Nanobody design against an addiction module antitoxin

The surface this binder covers is formed by the target's N-terminal strand and neighbouring helices, where hydrophobic side chains lie among charged ones. The target is an addiction module antitoxin from unclassified Acidobacteriota, possibly a single domain of it. Every structure here is computed, and every verdict on binding comes from a prediction of the interface, not from a measurement.

Target sequence: MLLYEVRIAASADKELAGLPRMLRERIIEKFDEISKDPRGTDSKKLDDAIYRVRVGDYRIVYHVNDAKRIVLVTRIRHRREVYRRS

Starting nanobody: QVQLVETGGGLVQAGGSLRLSCAASGSIESIKAMGWFRQAPGKEREFVATINLEYGSTYYADSVKGRFTISRDNGKNMVYLQMHSLKPEDTAIYYCAAGKSNVVRFAVTFDYWGQGTQVTVSS

Numbering runs sequentially along each chain, with no antibody scheme. At the start, the binder's CDR3 supplies most of the interface. N102 hydrogen bonds to target D32, V103 lies against target V6 and F31, R105 pairs with target E5, and F106 covers target V6, R7 and I8. Further along, V108 meets target L16 and T109 meets target I28. From CDR2, Y55 rests on target M1 and L3, and Y59 on target E5, while K32 of CDR1 sits near the like charge of target K36.

All mutations are in the binder. Each mutant is made from, and compared with, the parent sequence, meaning the best design so far.

1. The R105→H mutant is predicted to underperform the parent sequence. The arginine lies across E5 and R7 on the target strand, forming a salt bridge with E5 despite the like charge of R7. The mutant cannot be placed reliably on the target. Histidine is shorter and mostly neutral, so loss of the salt bridge is a likely cause.

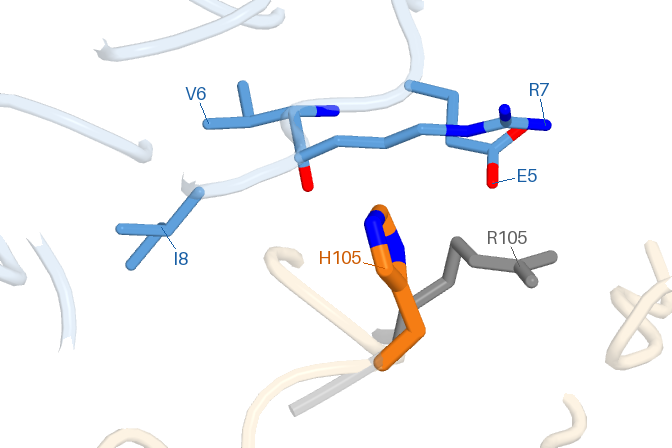
R105→H beside target E5, V6, R7 and I8, with the old side chain gray, the new one orange and target residues blue. In every panel, a dashed line is a polar contact in that particular model; some don't hold up in repeat predictions, and the text doesn't count them.

2. The binder is changed by N102→L/V104→P, and predicted binding is impaired. N102 touches target L3 and hydrogen bonds to target D32 through both backbone and side chain, while V104 has no steady partner. No dependable bound structure emerges. Leucine gives up side-chain hydrogen bonding and proline constrains the loop, but this pair cannot tell us which matters.

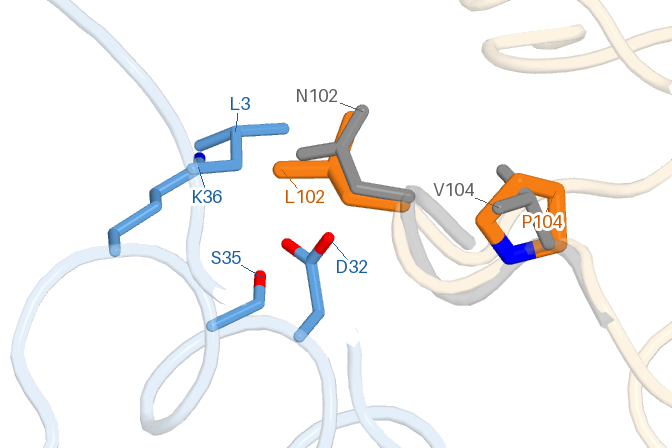
N102→L/V104→P laid onto the parent's pose, with target L3, D32, S35 and K36.

3. For V103→Y/T109→I, the prediction is a decrease in binding. V103 fits against target V6 and F31, between strand and helix, and T109 rests on target I28. The mutant's placement is uncertain. Tyrosine may be too large for the valine's space, although the isoleucine could also contribute.

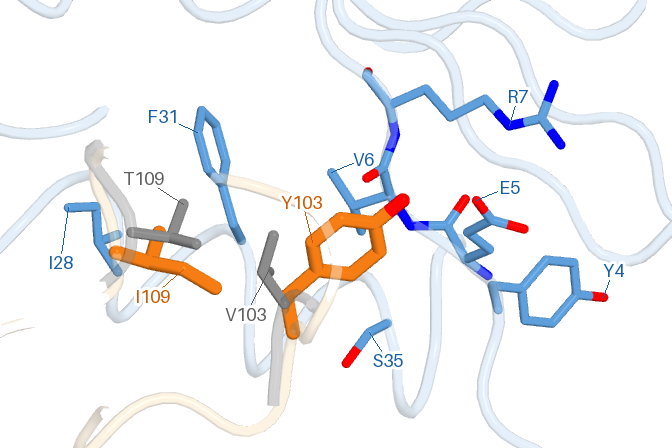
V103→Y/T109→I laid onto the parent's pose, with target V6, I28 and F31.

4. With Y59→T/T109→N, modelled binding falls short of the parent's. The Y59 ring lies against target E5, and T109 against target I28. The model finds no settled position for the mutant. Threonine lacks the ring's reach and asparagine lacks threonine's methyl group, so either mutation could remove useful packing.

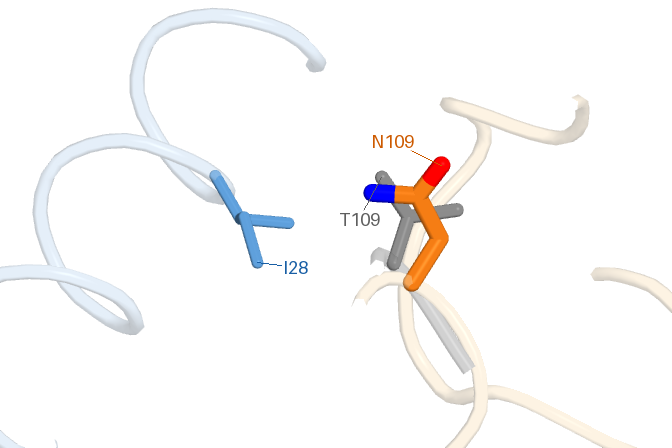
T109→N beside target I28.

5. The mutations F106→S/V108→L bring a large predicted enhancement. F106 had covered target V6, R7 and I8, whereas serine hydrogen bonds to D13 on a target helix. V108 had reached only target L16, whereas the longer leucine also meets D13 and A17. Binder Y55 loses target M1. A better fit to the helix seems to outweigh the lost aromatic contact, though neither mutation earns the credit alone. This mutant becomes the parent sequence.

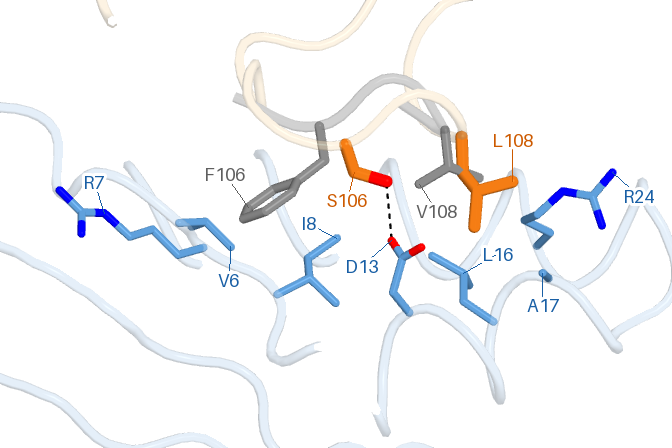
F106→S/V108→L among target V6, R7, I8, D13, L16 and A17.

6. For Y59→H/N102→T, computed binding drops sharply. In the parent, Y59 lies on target E5, while N102 touches target L3 and bonds through its backbone to target D32. The mutant has no trustworthy pose. Histidine offers a smaller ring, and threonine branches right next to the backbone, which may disturb the bond to D32.

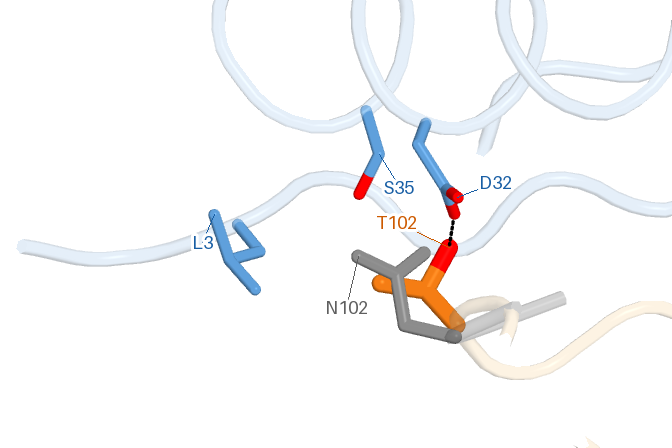
N102→T beside target L3, D32 and S35.

7. The L53→W/N102→L mutant is predicted to outperform the parent sequence. Position 53 in CDR2 makes no steady target contact with either side chain. L102 keeps the backbone hydrogen bond to target D32 and now lies against that residue in place of target L3, while binder K32 gains a salt bridge to D32. The contacts point toward position 102, but an indirect effect of tryptophan remains possible. Mutant 2 also carried this leucine, so its proline or its different parent may explain that result. Both mutations are carried forward.

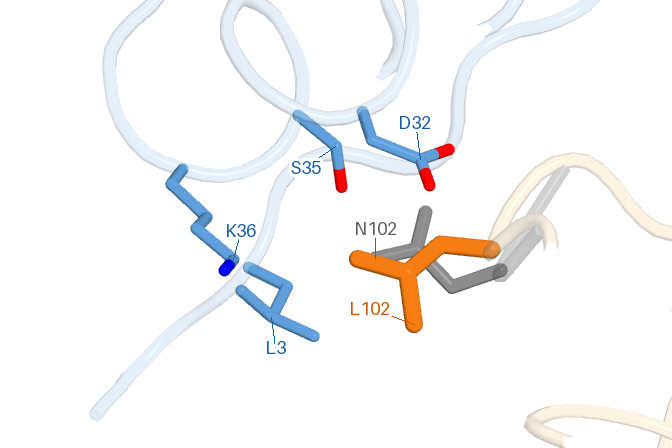
N102→L beside target L3, D32, S35 and K36.

8. The binder is changed by V103→S, and a severe impairment is predicted. The parent's valine sits among target V6, I8 and F31, all hydrophobic. With serine, the complex no longer models reliably. A small polar side chain presumably leaves this space underfilled and offers a hydroxyl where a nonpolar surface is needed.

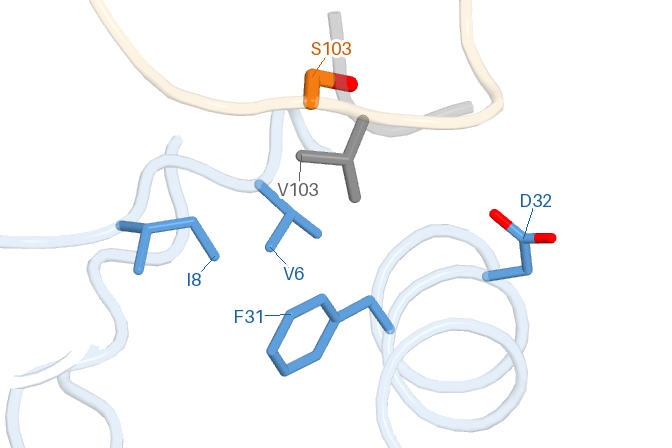
V103→S beside target V6, I8, F31 and D32.

9. For V104→G, the prediction is a large decrease in binding. The valine only grazes target E5, yet the glycine mutant finds no secure pose. So slight a contact hardly explains the loss. Valine may instead hold CDR3 in an extended shape, which neither flexible glycine nor the proline of mutant 2 would be expected to preserve.

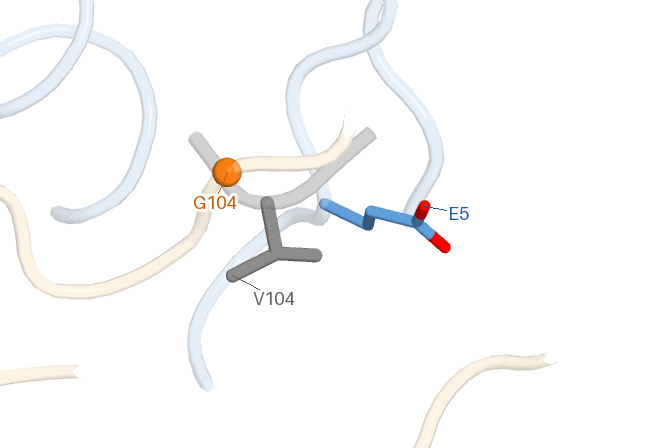
V104→G laid onto the parent's pose, with target E5.

10. The N52→L mutant far surpasses the parent in predicted binding. The CDR2 asparagine has no steady target contact, and leucine merely brushes target L3. More happens around it: Y55 regains target M1, L102 reaches target K36, and V104 settles against target E5. Binder K32 is no longer close to the like charge of target K36, while V103 gives up target I8. Leucine probably acts indirectly, helping the loops seat together. The mutation joins the parent sequence.

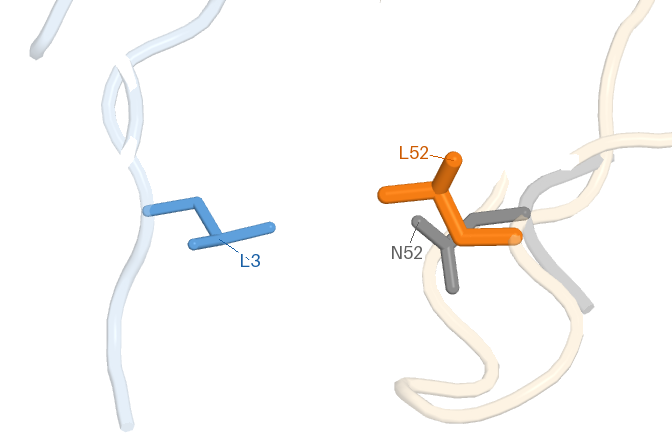
N52→L beside target L3.

11. The pair Y55→F/S101→T leads to a large predicted impairment. Tyrosine covers target M1 and L3, but phenylalanine keeps only L3. S101 hydrogen bonds to target D32, whereas threonine lies against D32 and I28 without that bond. Binder V103 also loses target V6. Both mutations look conservative, yet each gives up an interaction, and their costs cannot be separated.

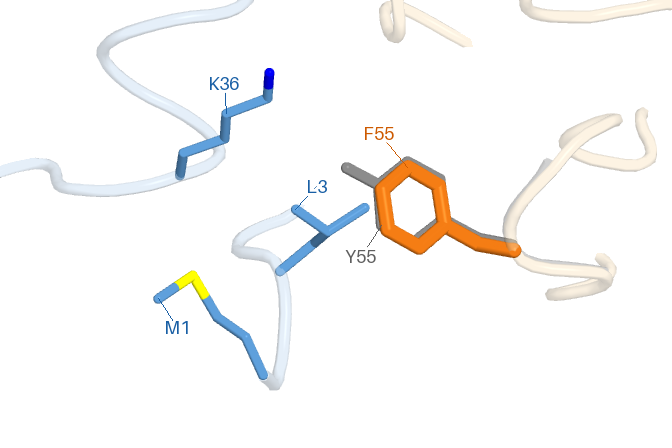
Y55→F beside target M1, L3 and K36.

12. For R105→Y/T109→I, modelled binding decreases steeply. Tyrosine still lies across target E5 and R7, but a hydrogen bond to E5 replaces the salt bridge. Isoleucine meets target I28, as threonine does. Elsewhere, V103 gains target I8, while V104 loses target E5 and L108 loses target L16. Read alongside R105→H, this suggests that position 105 needs its positive charge, though isoleucine may share the blame.

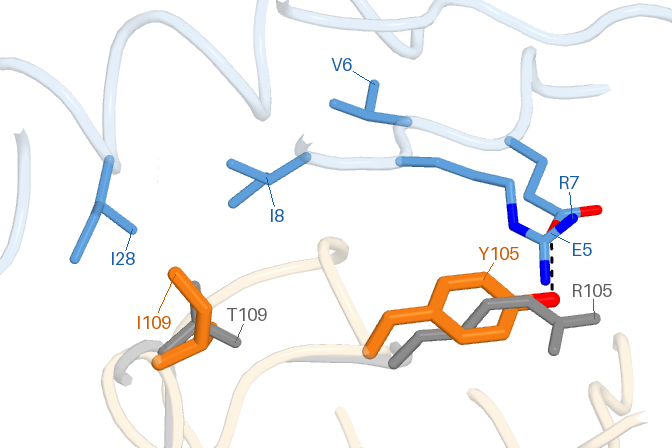
R105→Y/T109→I among target E5, V6, R7, I8 and I28.

13. The L102→I mutant is predicted to bind far less well than the parent. Isoleucine keeps leucine's contacts with target L3, D32 and K36, retains the backbone bond to D32, and adds target S35. Binder V104 loses target E5, but the contacts do little to explain so large a drop. Like the threonine in mutant 6, isoleucine branches at the beta carbon, which may suit this stretch of loop poorly.

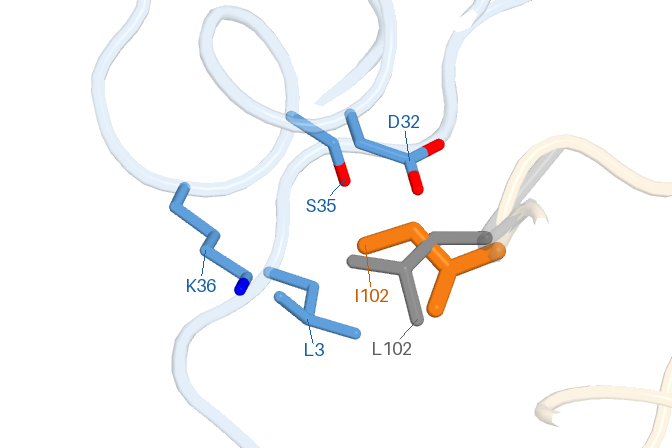
L102→I beside target L3, D32, S35 and K36.

14. The binder is changed by Y55→R/S101→T, and computed binding suffers heavily. The parent's aromatic cover over target M1 and L3 is exchanged for a flexible, charged chain, and the serine that bonds to target D32 is replaced again. The mutant's position is unresolved. Because mutant 11 shares S101→T, threonine could account for both losses, so the case for tyrosine remains unproven.

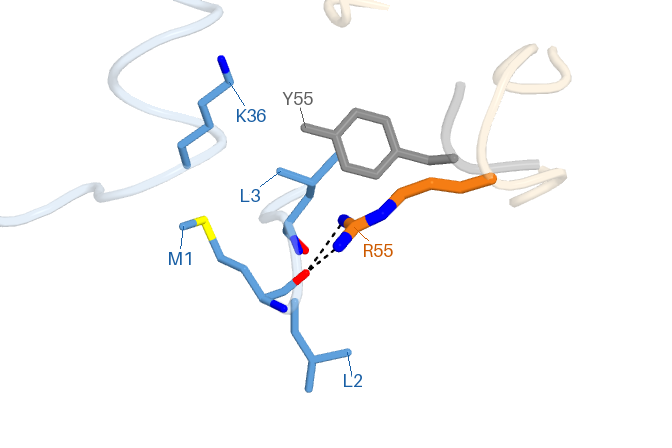
Y55→R beside target M1, L2, L3 and K36.

15. For V103→Q, a large decrease in binding is predicted. Valine contacts target V6 and F31, and the glutamine mutant yields no reliable complex. Serine is smaller, glutamine longer and tyrosine much bulkier, and all carry polar groups. Their results together suggest a snug site that prefers a compact hydrophobic side chain.

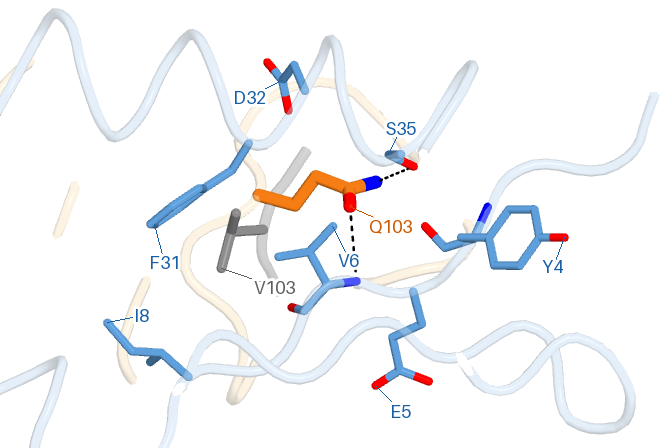
V103→Q among target V6, I8, F31, D32 and S35.

16. With Y59→N/L108→F, predicted binding lags far behind the parent's. Asparagine keeps only a faint touch on target E5. Where leucine meets target L16 and A17, phenylalanine spreads over I8, D13, L16 and I28. Binder S106 loses its hydrogen bond to target D13, and V104 loses target E5. The larger ring may displace CDR3, though the missing tyrosine could matter too. Touching more of the target does not ensure a better fit.

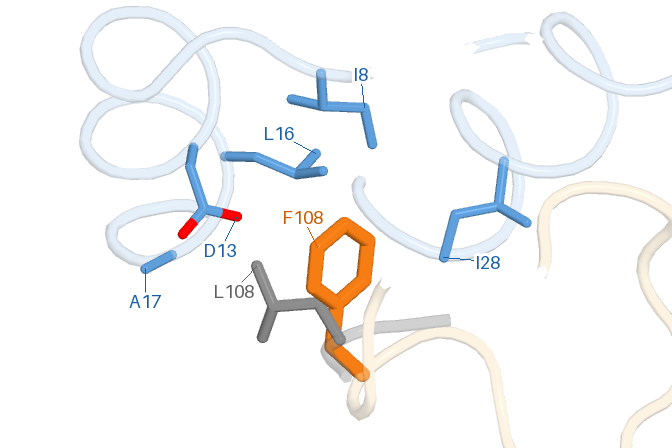
L108→F among target I8, D13, L16, A17 and I28.

17. The mutations S101→K/T109→D produce a severe predicted impairment. In the parent, S101 bonds to target D32 and T109 rests on target I28. The mutant cannot be positioned with confidence. Lysine could in principle pair with D32 but may be too long here, and aspartate brings a charge to a hydrophobic contact.

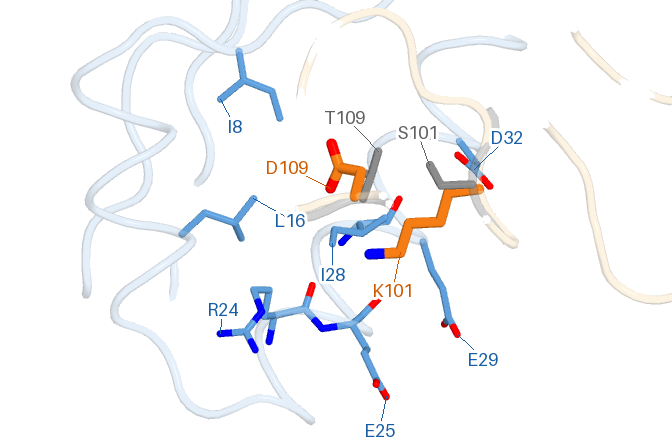
S101→K/T109→D laid onto the parent's pose, with target E25, I28, E29 and D32.

18. For E29→S/K100→R, the prediction is essentially no change in binding. Position 29 in CDR1 has no steady target contact before or after. K100 only skims target D32, while arginine forms a salt bridge with target E25. An ion pair at the rim may gain little over contact with water, although the serine could mask an effect. The parent sequence is kept.

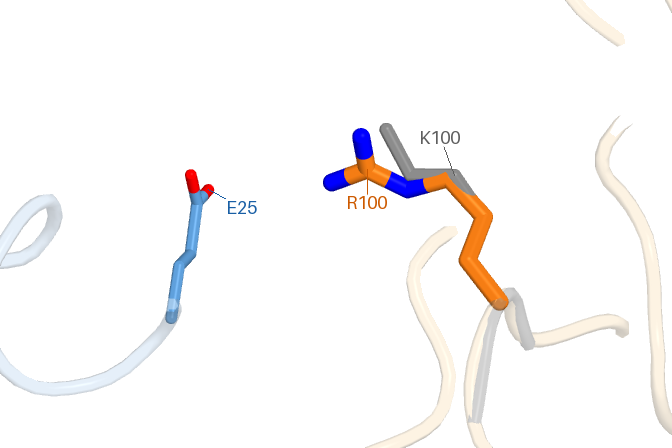
K100→R beside target E25.

19. The L108→H mutant is predicted to underperform the parent sequence. Leucine lies against target L16 and A17. Histidine keeps A17 and both touches and hydrogen bonds to target D13, but it loses L16. The new polar contact apparently does not repay the lost hydrophobic one.

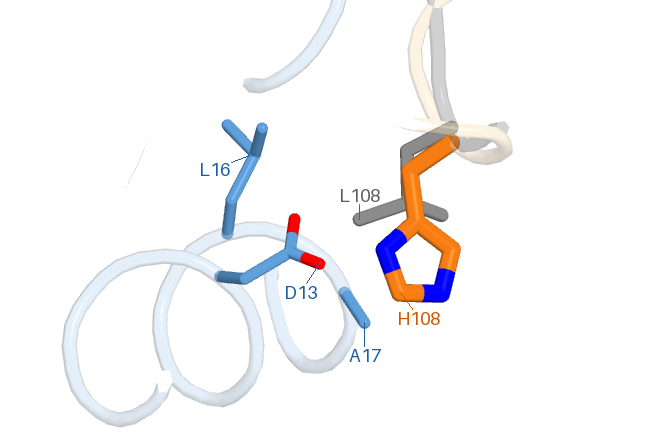
L108→H beside target D13, L16 and A17.

The best design is mutant 10, which carries N52→L/L53→W/N102→L/F106→S/V108→L. Its modelled interface is confident, and it is predicted to bind far better than the starting nanobody.

Final nanobody: QVQLVETGGGLVQAGGSLRLSCAASGSIESIKAMGWFRQAPGKEREFVATILWEYGSTYYADSVKGRFTISRDNGKNMVYLQMHSLKPEDTAIYYCAAGKSLVVRSALTFDYWGQGTQVTVSS

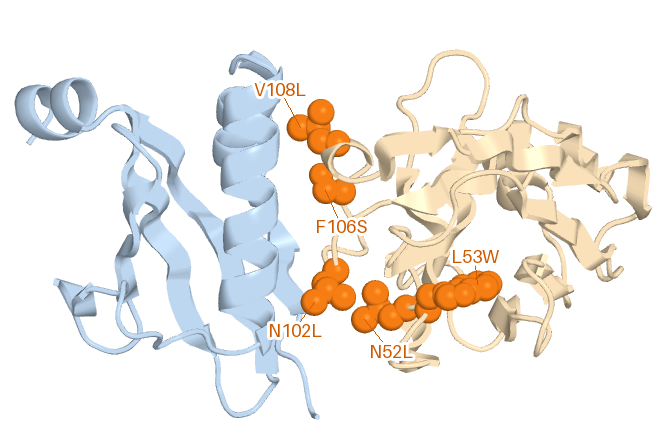
The whole final complex, with the target pale blue, the binder pale orange and the side chains that differ from the start as orange spheres.

What does this target want from a binder? The predictions favor a CDR3 that spans the strand and helices with closely fitted side chains. At the centre they favor compact, hydrophobic V103 against target V6 and F31, followed by V104 and positively charged R105 at target E5. Around target D32 they favor a hydrogen bond from small S101, a backbone bond from L102 and a salt bridge from binder K32. At the other helix they favor S106 bonding to target D13 and L108 against target L16 and A17, a pair introduced together.

In CDR2 the predictions favor leucine at 52, apparently as support for the loops, while any contribution from W53 is unresolved. They also favor keeping Y55 over target M1 and L3, Y59 at target E5 and T109 at target I28, although these positions were only ever mutated alongside others.

The predictions weigh against beta-branching at binder position 102, polar side chains at 103, glycine and probably proline at 104, loss of the charge at 105, and aromatic rings at 108. An extra contact or a salt bridge at the rim is not enough in itself to improve predicted binding.